# Minibinder substitutions against dihydroneopterin triphosphate pyrophosphatase

The target was dihydroneopterin triphosphate pyrophosphatase from Chitinibacteraceae.

Target sequence: MRRPLSVHVFLVCQHEQQLQYLILHRKPRPELDLPAFHQGVSGALEHGEQFADAALREVREETGYALDEVWPTGYAHAFAIKPQWRAHYGPGPQQVEEHVFVGDVTGRGNPVLSEEHGAWQWLTLQQALSLLDYGHVRECLLQADQFLSTQRVPTA

Starting minibinder: SERRAQLEEWMRRHGVTGAAADRLREVYDELPLSFEAFEAIYREHGFESAAELISYLSFLRFVQRLR

A model of the two together, with the target as the first chain:
């Protein structure tokens, strides 16, 4: 059974003093009534995983990046399990809880996508917000960007 | 240096050894934190492990590079 716990990871790189997000174009899944759409790296936790472990695994599986860490933004949200997905989740859970992470891939080159994705783009925040199909994904990206922009290293 | 010696004593008191200690030294040395600021971060965040602390400091290192 697919667990009702998920991660969404926004990978960033700094290119020519500009922060860019990796946005993936996921191929359609007609058997699940899912059209093609854009997102970050996303996937369900496997049995026995913590959220950070799932985030690292999904990043490696979907993009080929083998990161040492990803960072929780502190933002989580829930979305309803559609009837078409019921067989994968079983009869109990009604929502998926998704936790948002960021990861840094500056200097690691471009991704190598798994078969479930047809394309990738490096986009600024505003470009990514314009491209993303779903409001809840746009909100996740906004929360990730706010997390990055409000953090400061304390100095002496 | 005194800053580094303070970290070494802190790691001894908190049982941070081996690979975790090596990683902590690496990120600590690259950040412009006083030891006092480092300790304040530790107190304020309630980390459950050295790995969580190290991950947070790695994030701060990344934030510093964005500037």
């Amino acid at each position: 059974m697919r667990r009702p716990l998920s991660v969404h990871v926004f990978l960033v790189c700094q290119h020519e003093q500009q922060l860019q997000y990796l946005i993936l174009h996921r191929k359609p899944r007609p058997e699940l009534d899912l059209p093609a759409f854009h997102q970050g790296v996303s996937g369900a936790l496997e049995h026995g995983e913590q959220f950070a472990d799932a985030a690292l695994r999904e990043v490696r599986e979907e993009t080929g990046y083998a990161l040492d860490e990803v960072w929780p933004t502190g933002y989580a949200h829930a979305f309803a399990i559609k009837p078409q997905w019921r067989a994968h989740y079983g009869p109990g859970p009604q929502q998926v809880e998704e936790h948002v992470f960021v990861g840094d891939v500056t200097g690691r080159g471009n991704p190598v996508l798994s078969e479930e994705h047809g394309a990738w783009q490096w986009l600024t925040l505003q470009q990514a917000l314009s491209l993303l199909d779903y409001g809840h994904v746009r909100e996740c990206l906004l929360q990730a960007d706010q997390f990055l922009s409000t953090q400061r290293v304390p100095t002496a | 240096s005194e800053r580094r010696a303070q970290l070494e004593e802190w790691m001894r008191r908190h049982g941070v050894t081996g690979a975790a200690a090596d990683r902590l030294r690496e990120v600590y040395d690259e950040l412009p934190l006083s030891f006092e600021a480092f300790e304040a971060i530790y107190r304020e965040h309630g980390f459950e492990s050295a790995a969580e602390l190290i991950s947070y400091l790695s994030f701060l290192r990344f934030v510093q590079r964005l500037r």

All structures and binding outcomes described here were predicted by computation, and none was measured in an assay.

## 1. V27→I + L33→M

Introduced into the starting binder, V27→I + L33→M produced a predicted gain in binding. Binder position 27, in helix 2, had no lasting target contact as either residue. In the following loop, M33 lay against target P154 as leucine had, and added a hydrogen bond between the two backbones. Binder A37 and I41 also came to rest on P154, and P32 on target T155. The flexible methionine may have let the target's C-terminal tail settle closer, although an indirect effect of I27 remained possible. This design became the incumbent, the basis for further substitutions.

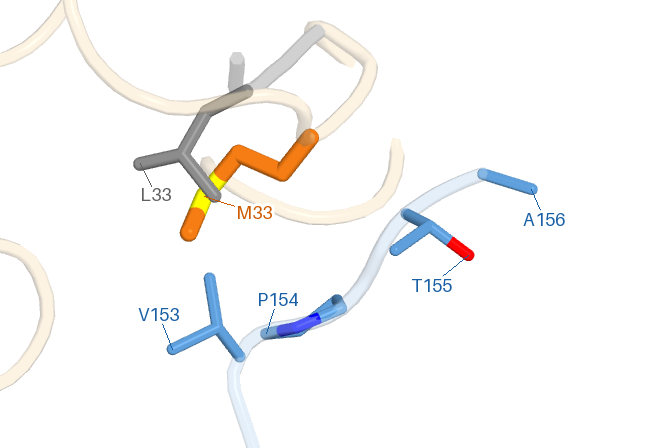
L33→M beside target V153, P154, T155 and A156, with the old side chain in gray, the new one in orange and target residues in blue. Throughout, dashed lines are the polar contacts of just the one model drawn; only those that persist from model to model count as bonds in the text.

## 2. F59→Q + F62→M

F59→Q + F62→M was expected to lower affinity sharply. Both phenylalanines projected from binder helix 4, F59 onto target W71, F147, L148 and Q151, and F62 onto target V12, W71, D104 and L148. The variant could not be placed reliably on the target. Putting a polar amide on this largely hydrophobic surface while removing both rings probably cost too much nonpolar packing.

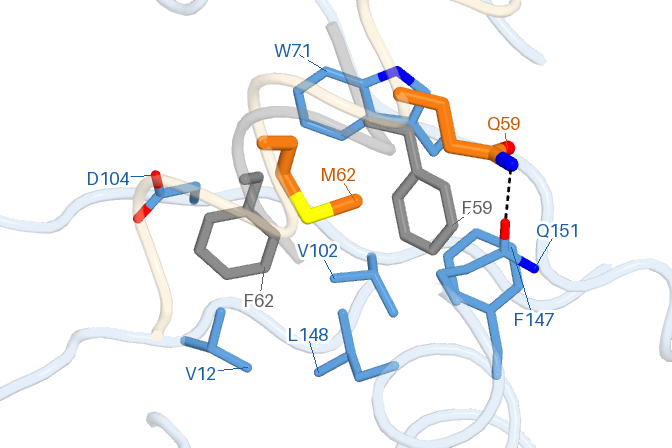
F59→Q + F62→M with target V12, W71, V102, D104, F147, L148 and Q151.

## 3. S34→M + R67→N

The S34→M + R67→N variant was likely to bind far less avidly than the incumbent. Binder loop residue S34 had been hydrogen-bonded to the backbone of target A156, and the terminal R67 to that of target S149. No dependable binding mode emerged. Methionine lacks the serine hydroxyl and asparagine lacks the reach of arginine, so either bond may have been forfeited.

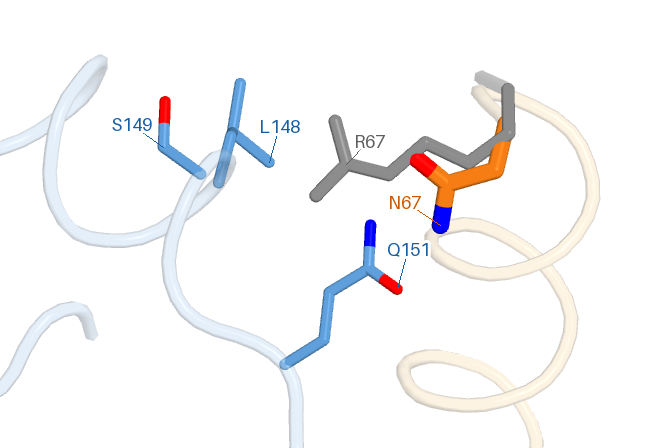
R67→N with target L148, S149 and Q151.

## 4. L60→D + V63→S

The L60→D + V63→S variant bound much less strongly than the incumbent in the prediction. On binder helix 4, L60 had rested against target V153, and V63 against target Q151 and V153. The variant's position on the target was uncertain. A carboxylate and a hydroxyl both favor water, and presumably made poor partners for the target valine.

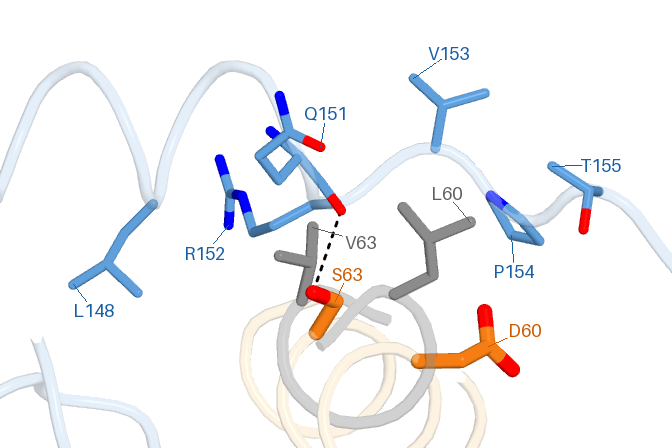
L60→D + V63→S with target L148, Q151, R152, V153, P154 and T155.

## 5. L60→V + R65→W

The modelled complex of the L60→V + R65→W variant was much less tight than that of the incumbent. In binder helix 4, L60 had met target V153, whereas R65 only grazed target Q14. No credible complex was obtained. Valine may have been too short to cover V153, or the bulky indole may have interfered near Q14; the paired change could not distinguish these explanations.

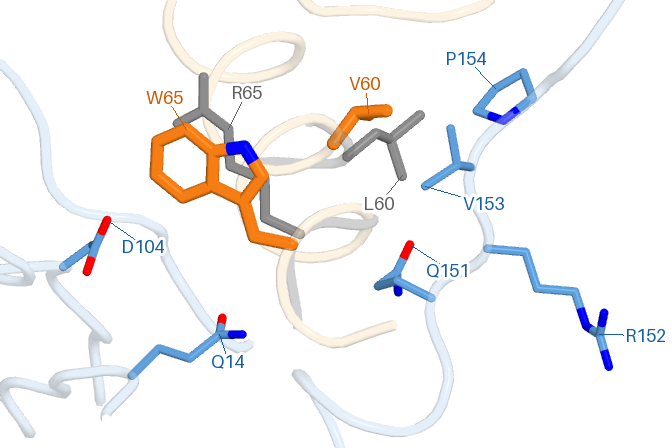
L60→V + R65→W with target Q14, D104, Q151, R152, V153 and P154.

## 6. I41→R + S58→V

Introduced into the incumbent, I41→R + S58→V produced a large predicted loss in binding. I41, in binder helix 3, had lain against target P154, and S58, in helix 4, had formed hydrogen bonds with target E69 and W71. The variant found no well-defined placement. Valine cannot reproduce the bonds of a hydroxyl, and arginine brought charge to a nonpolar contact, so both were plausible liabilities.

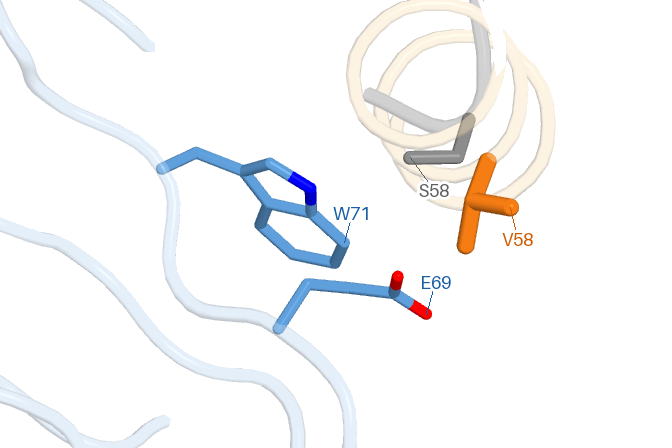
S58→V with target E69 and W71.

## 7. S55→W + F59→I

S55→W + F59→I was expected to reduce affinity greatly. Binder S55, a helical turn before F59, had shared a backbone hydrogen bond with target W71, while F59 covered target W71, F147, L148 and Q151. The variant could not be docked with confidence. Tryptophan may have obstructed the close approach that a backbone bond requires, and the β-branched isoleucine, though hydrophobic, may have had the wrong shape.

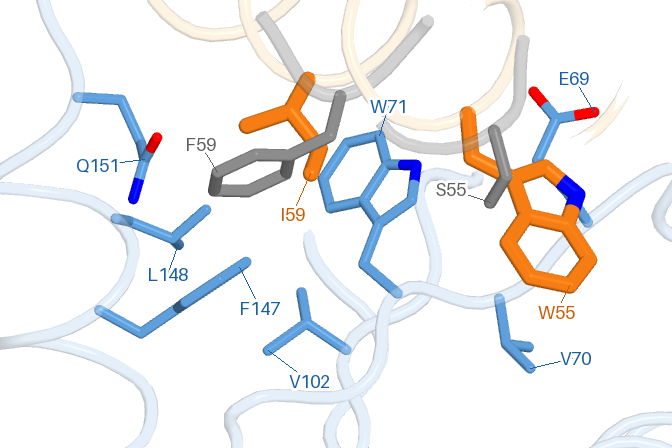
S55→W + F59→I with target E69, V70, W71, V102, F147, L148 and Q151.

## 8. S55→R + F59→D

The S55→R + F59→D variant was likely to bind much less avidly than the incumbent. The same binder contacts around target W71 were at stake, and again the geometry of the complex was unresolved. Arginine might in principle have paired with target E69, but it was another large replacement for a small serine. Aspartate beside target W71 and F147 would probably have shed water without finding a countercharge.

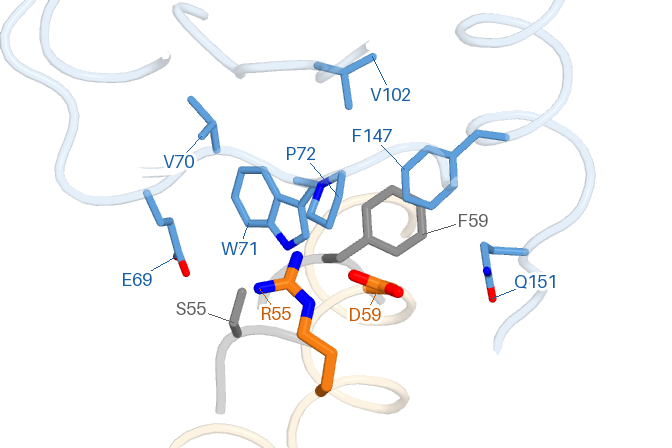
S55→R + F59→D with target E69, V70, W71, P72, V102, F147 and Q151.

## 9. F59→M + L66→T

The F59→M + L66→T variant was predicted to bind far more strongly than the incumbent. Binder M59 retained the contacts with target W71, F147 and Q151, though not L148. Near the end of helix 4, L66 had touched target L148 and made a backbone hydrogen bond with target Q14; T66 simply lay against Q14. Elsewhere, binder F62 gained contact with target L19 and binder S55 with target E69, while binder S58 lost its bond to W71.

These exchanges did not by themselves explain so large a gain. Methionine is nonpolar, unbranched and pliable, and may have seated the helix better, but its contribution was not separated from that of threonine. The new incumbent carried both.

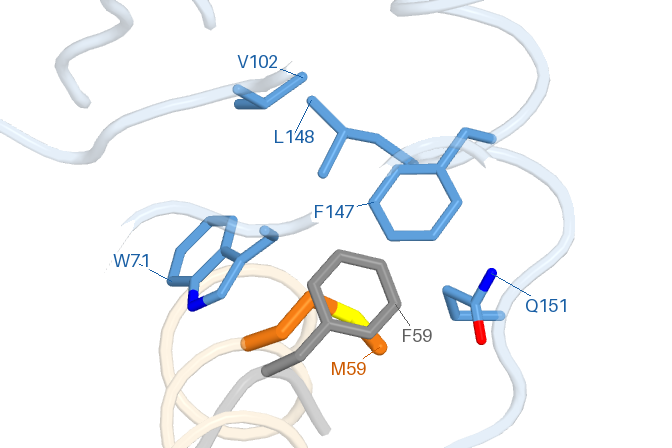
F59→M with target W71, V102, F147, L148 and Q151.

## 10. F62→W + V63→I

The modelled complex of the F62→W + V63→I variant was less tight than that of the incumbent. Binder W62 kept the phenylalanine's contacts with target V12, L19, W71, D104 and L148, and added a hydrogen bond to D104. Binder I63 touched target L148 as well as Q151 and V153. Only the packing of binder S55 on target E69 was lost, so the contacts offered little explanation. The larger side chains may have crowded an already well-filled site.

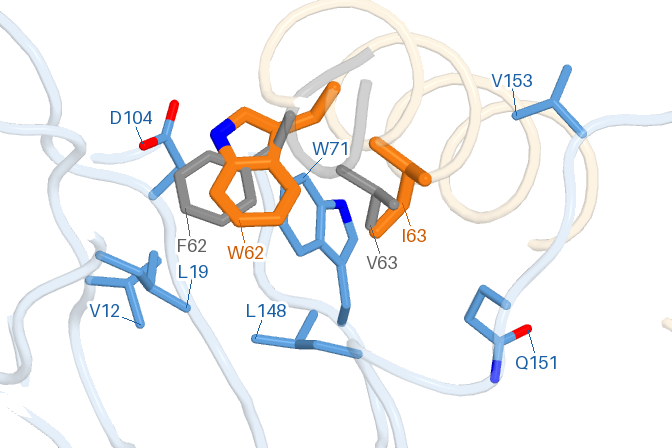
F62→W + V63→I with target V12, L19, W71, D104, L148, Q151 and V153.

## 11. F62→D + T66→F

Introduced into the incumbent, F62→D + T66→F produced a steep loss in computed binding. Binder D62 gave up the hydrophobic contacts of the ring and lay against target D104 and T106, close to the like charge of D104. Binder F66 extended beyond target Q14 to Q17 and L19. The binder shifted, losing the salt bridge from its R23 to target E69, the backbone bond from its S55 to target W71, and the contact of its P32 with target T155. Repulsion and lost packing at position 62 were a likely cause, though the added bulk at 66 may have contributed.

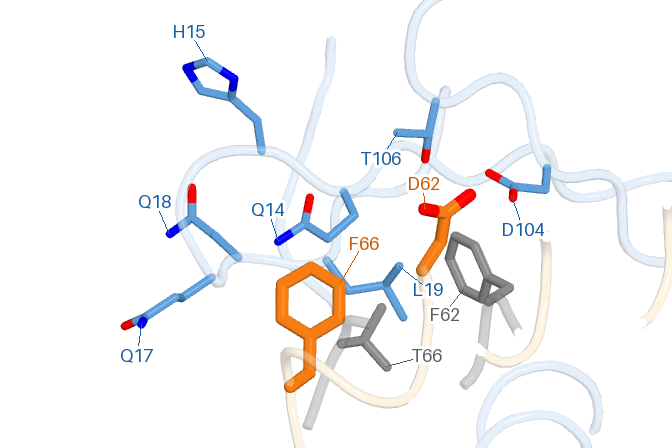
F62→D + T66→F with target Q14, H15, Q17, Q18, L19, D104 and T106.

## 12. M33→I + R65→K

M33→I + R65→K was expected to lower affinity. Binder M33 had packed against target P154, whereas I33 only brushed V153 and P154. Lysine at binder position 65 remained as marginal to target Q14 as arginine had been. Binder P32 lost target V153 and T155, and binder S34 lost its bond to target A156. New contacts from binder S55 to target V70, and from binder S58 to target E69 and W71, evidently did not compensate. The shorter, branched isoleucine may have loosened the loop's hold on the tail.

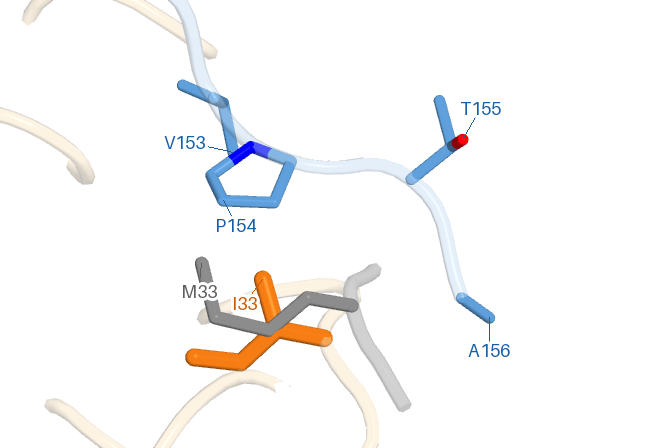
M33→I with target V153, P154, T155 and A156.

## 13. M33→Y + L60→A

The M33→Y + L60→A variant was likely to bind far less avidly than the incumbent. Binder Y33 reached target A156 as well as P154, but A60 scarcely met the tail where leucine had packed on target V153. Binder P32 and S34 again lost their tail contacts. The gains lay elsewhere, among them a salt bridge from binder R23 to target D68 and a hydrogen bond from binder Y56 to the backbone of target R152. A rigid ring on one side of the tail and too little bulk on the other may have spoiled its fit.

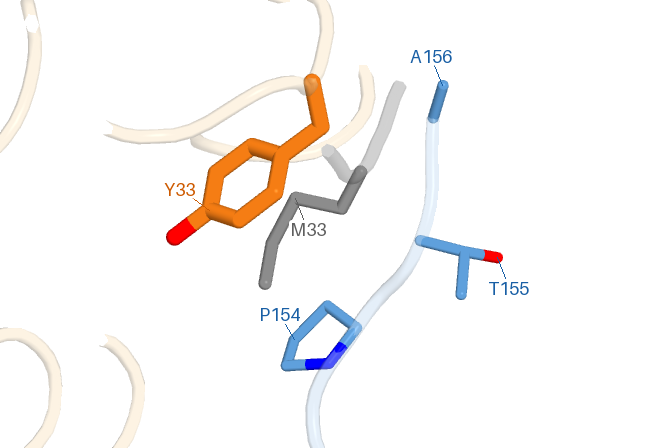
M33→Y with target P154, T155 and A156.

## 14. R4→S + A51→S

The R4→S + A51→S variant was predicted to bind about as strongly as the incumbent. Neither binder position, 4 in helix 1 or 51 in helix 4, had a persistent target contact before or after substitution, which was consistent with the neutral result. The incumbent was retained.

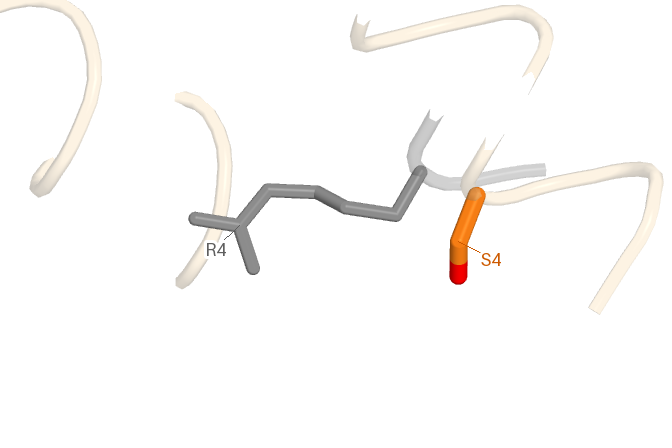
R4→S, with no target residue near enough to be drawn.

## 15. S34→F + L60→F

The modelled complex of the S34→F + L60→F variant was far weaker than that of the incumbent. Binder S34 had bonded to the backbone of target A156, and binder L60 had packed against target V153. No reliable arrangement was found for the variant. Phenylalanine removed the hydroxyl at 34 and added a broad ring at 60, and either change may have left too little room for the tail.

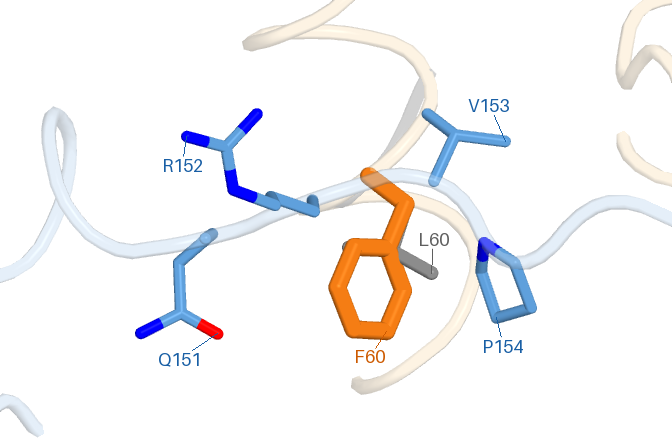
L60→F with target Q151, R152, V153 and P154.

## 16. I41→F + L60→I

Introduced into the incumbent, I41→F + L60→I produced a predicted gain in binding. Binder F41 kept the contact with target P154, and binder I60 touched P154 in addition to V153. Binder L31 gained target V153, and binder A37 gained target T155 and A156. These apparently outweighed the loss of the bond from binder S34 to A156, and of packing by binder P32 on T155 and binder S55 on target E69. Aromatic rings pair well with proline, and isoleucine preserves the volume of leucine in a different shape, so the two together may have cradled the tail more closely. Both were carried forward.

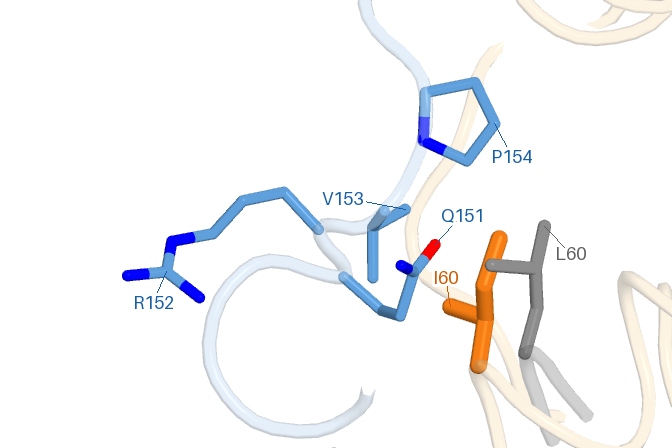
L60→I with target Q151, R152, V153 and P154.

## The final design and the target's preferences

The best design overall combined V27→I + L33→M + I41→F + F59→M + L60→I + L66→T. Its interface was modelled with confidence, and it was predicted to bind far better than the starting binder.

Final sequence: SERRAQLEEWMRRHGVTGAAADRLREIYDELPMSFEAFEAFYREHGFESAAELISYLSMIRFVQRTR

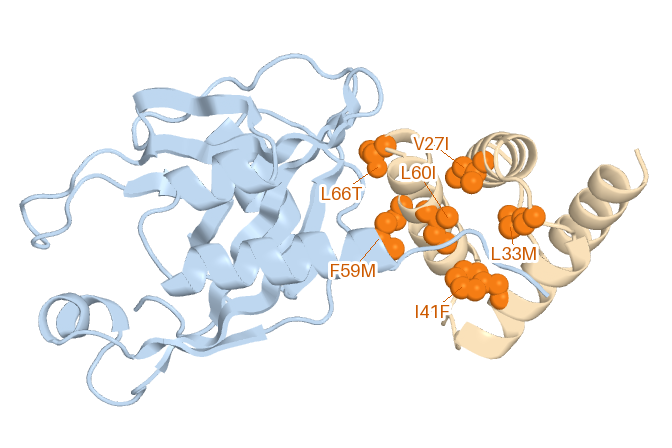
The whole final complex, with the target in pale blue, the binder in pale orange and side chains that differ from the start as orange spheres.

Substitutions were always made in pairs, so preferences at single positions remained inferences. On the body of the target, the predictions favored nonpolar side chains from binder helix 4: a flexible methionine at 59 against target W71, F147 and L148, phenylalanine at 62 against target V12, L19 and W71, and a compact valine at 63. Threonine suited binder position 66, beside target Q14. At the polar edge, they favored keeping the small binder serines 55 and 58 next to target E69 and W71, with binder R23 supplying a salt bridge to E69. Binder R67 provided hydrogen bonds to the backbone of target S149 and Q151.

Around V153 and P154 of the target's tail, the predictions favored a hydrophobic cradle of binder L31, P32, M33, A37, F41 and I60, with methionine at 33 and an aliphatic residue the size of leucine or isoleucine at 60.

They disfavored designs that put charged or polar groups at the binder's nonpolar contacts, notably aspartate at 62 beside target D104. Designs with bulky replacements for binder S34 or S55, or a smaller or aromatic residue at 60, also fared poorly. Additional contacts alone did not ensure stronger predicted binding.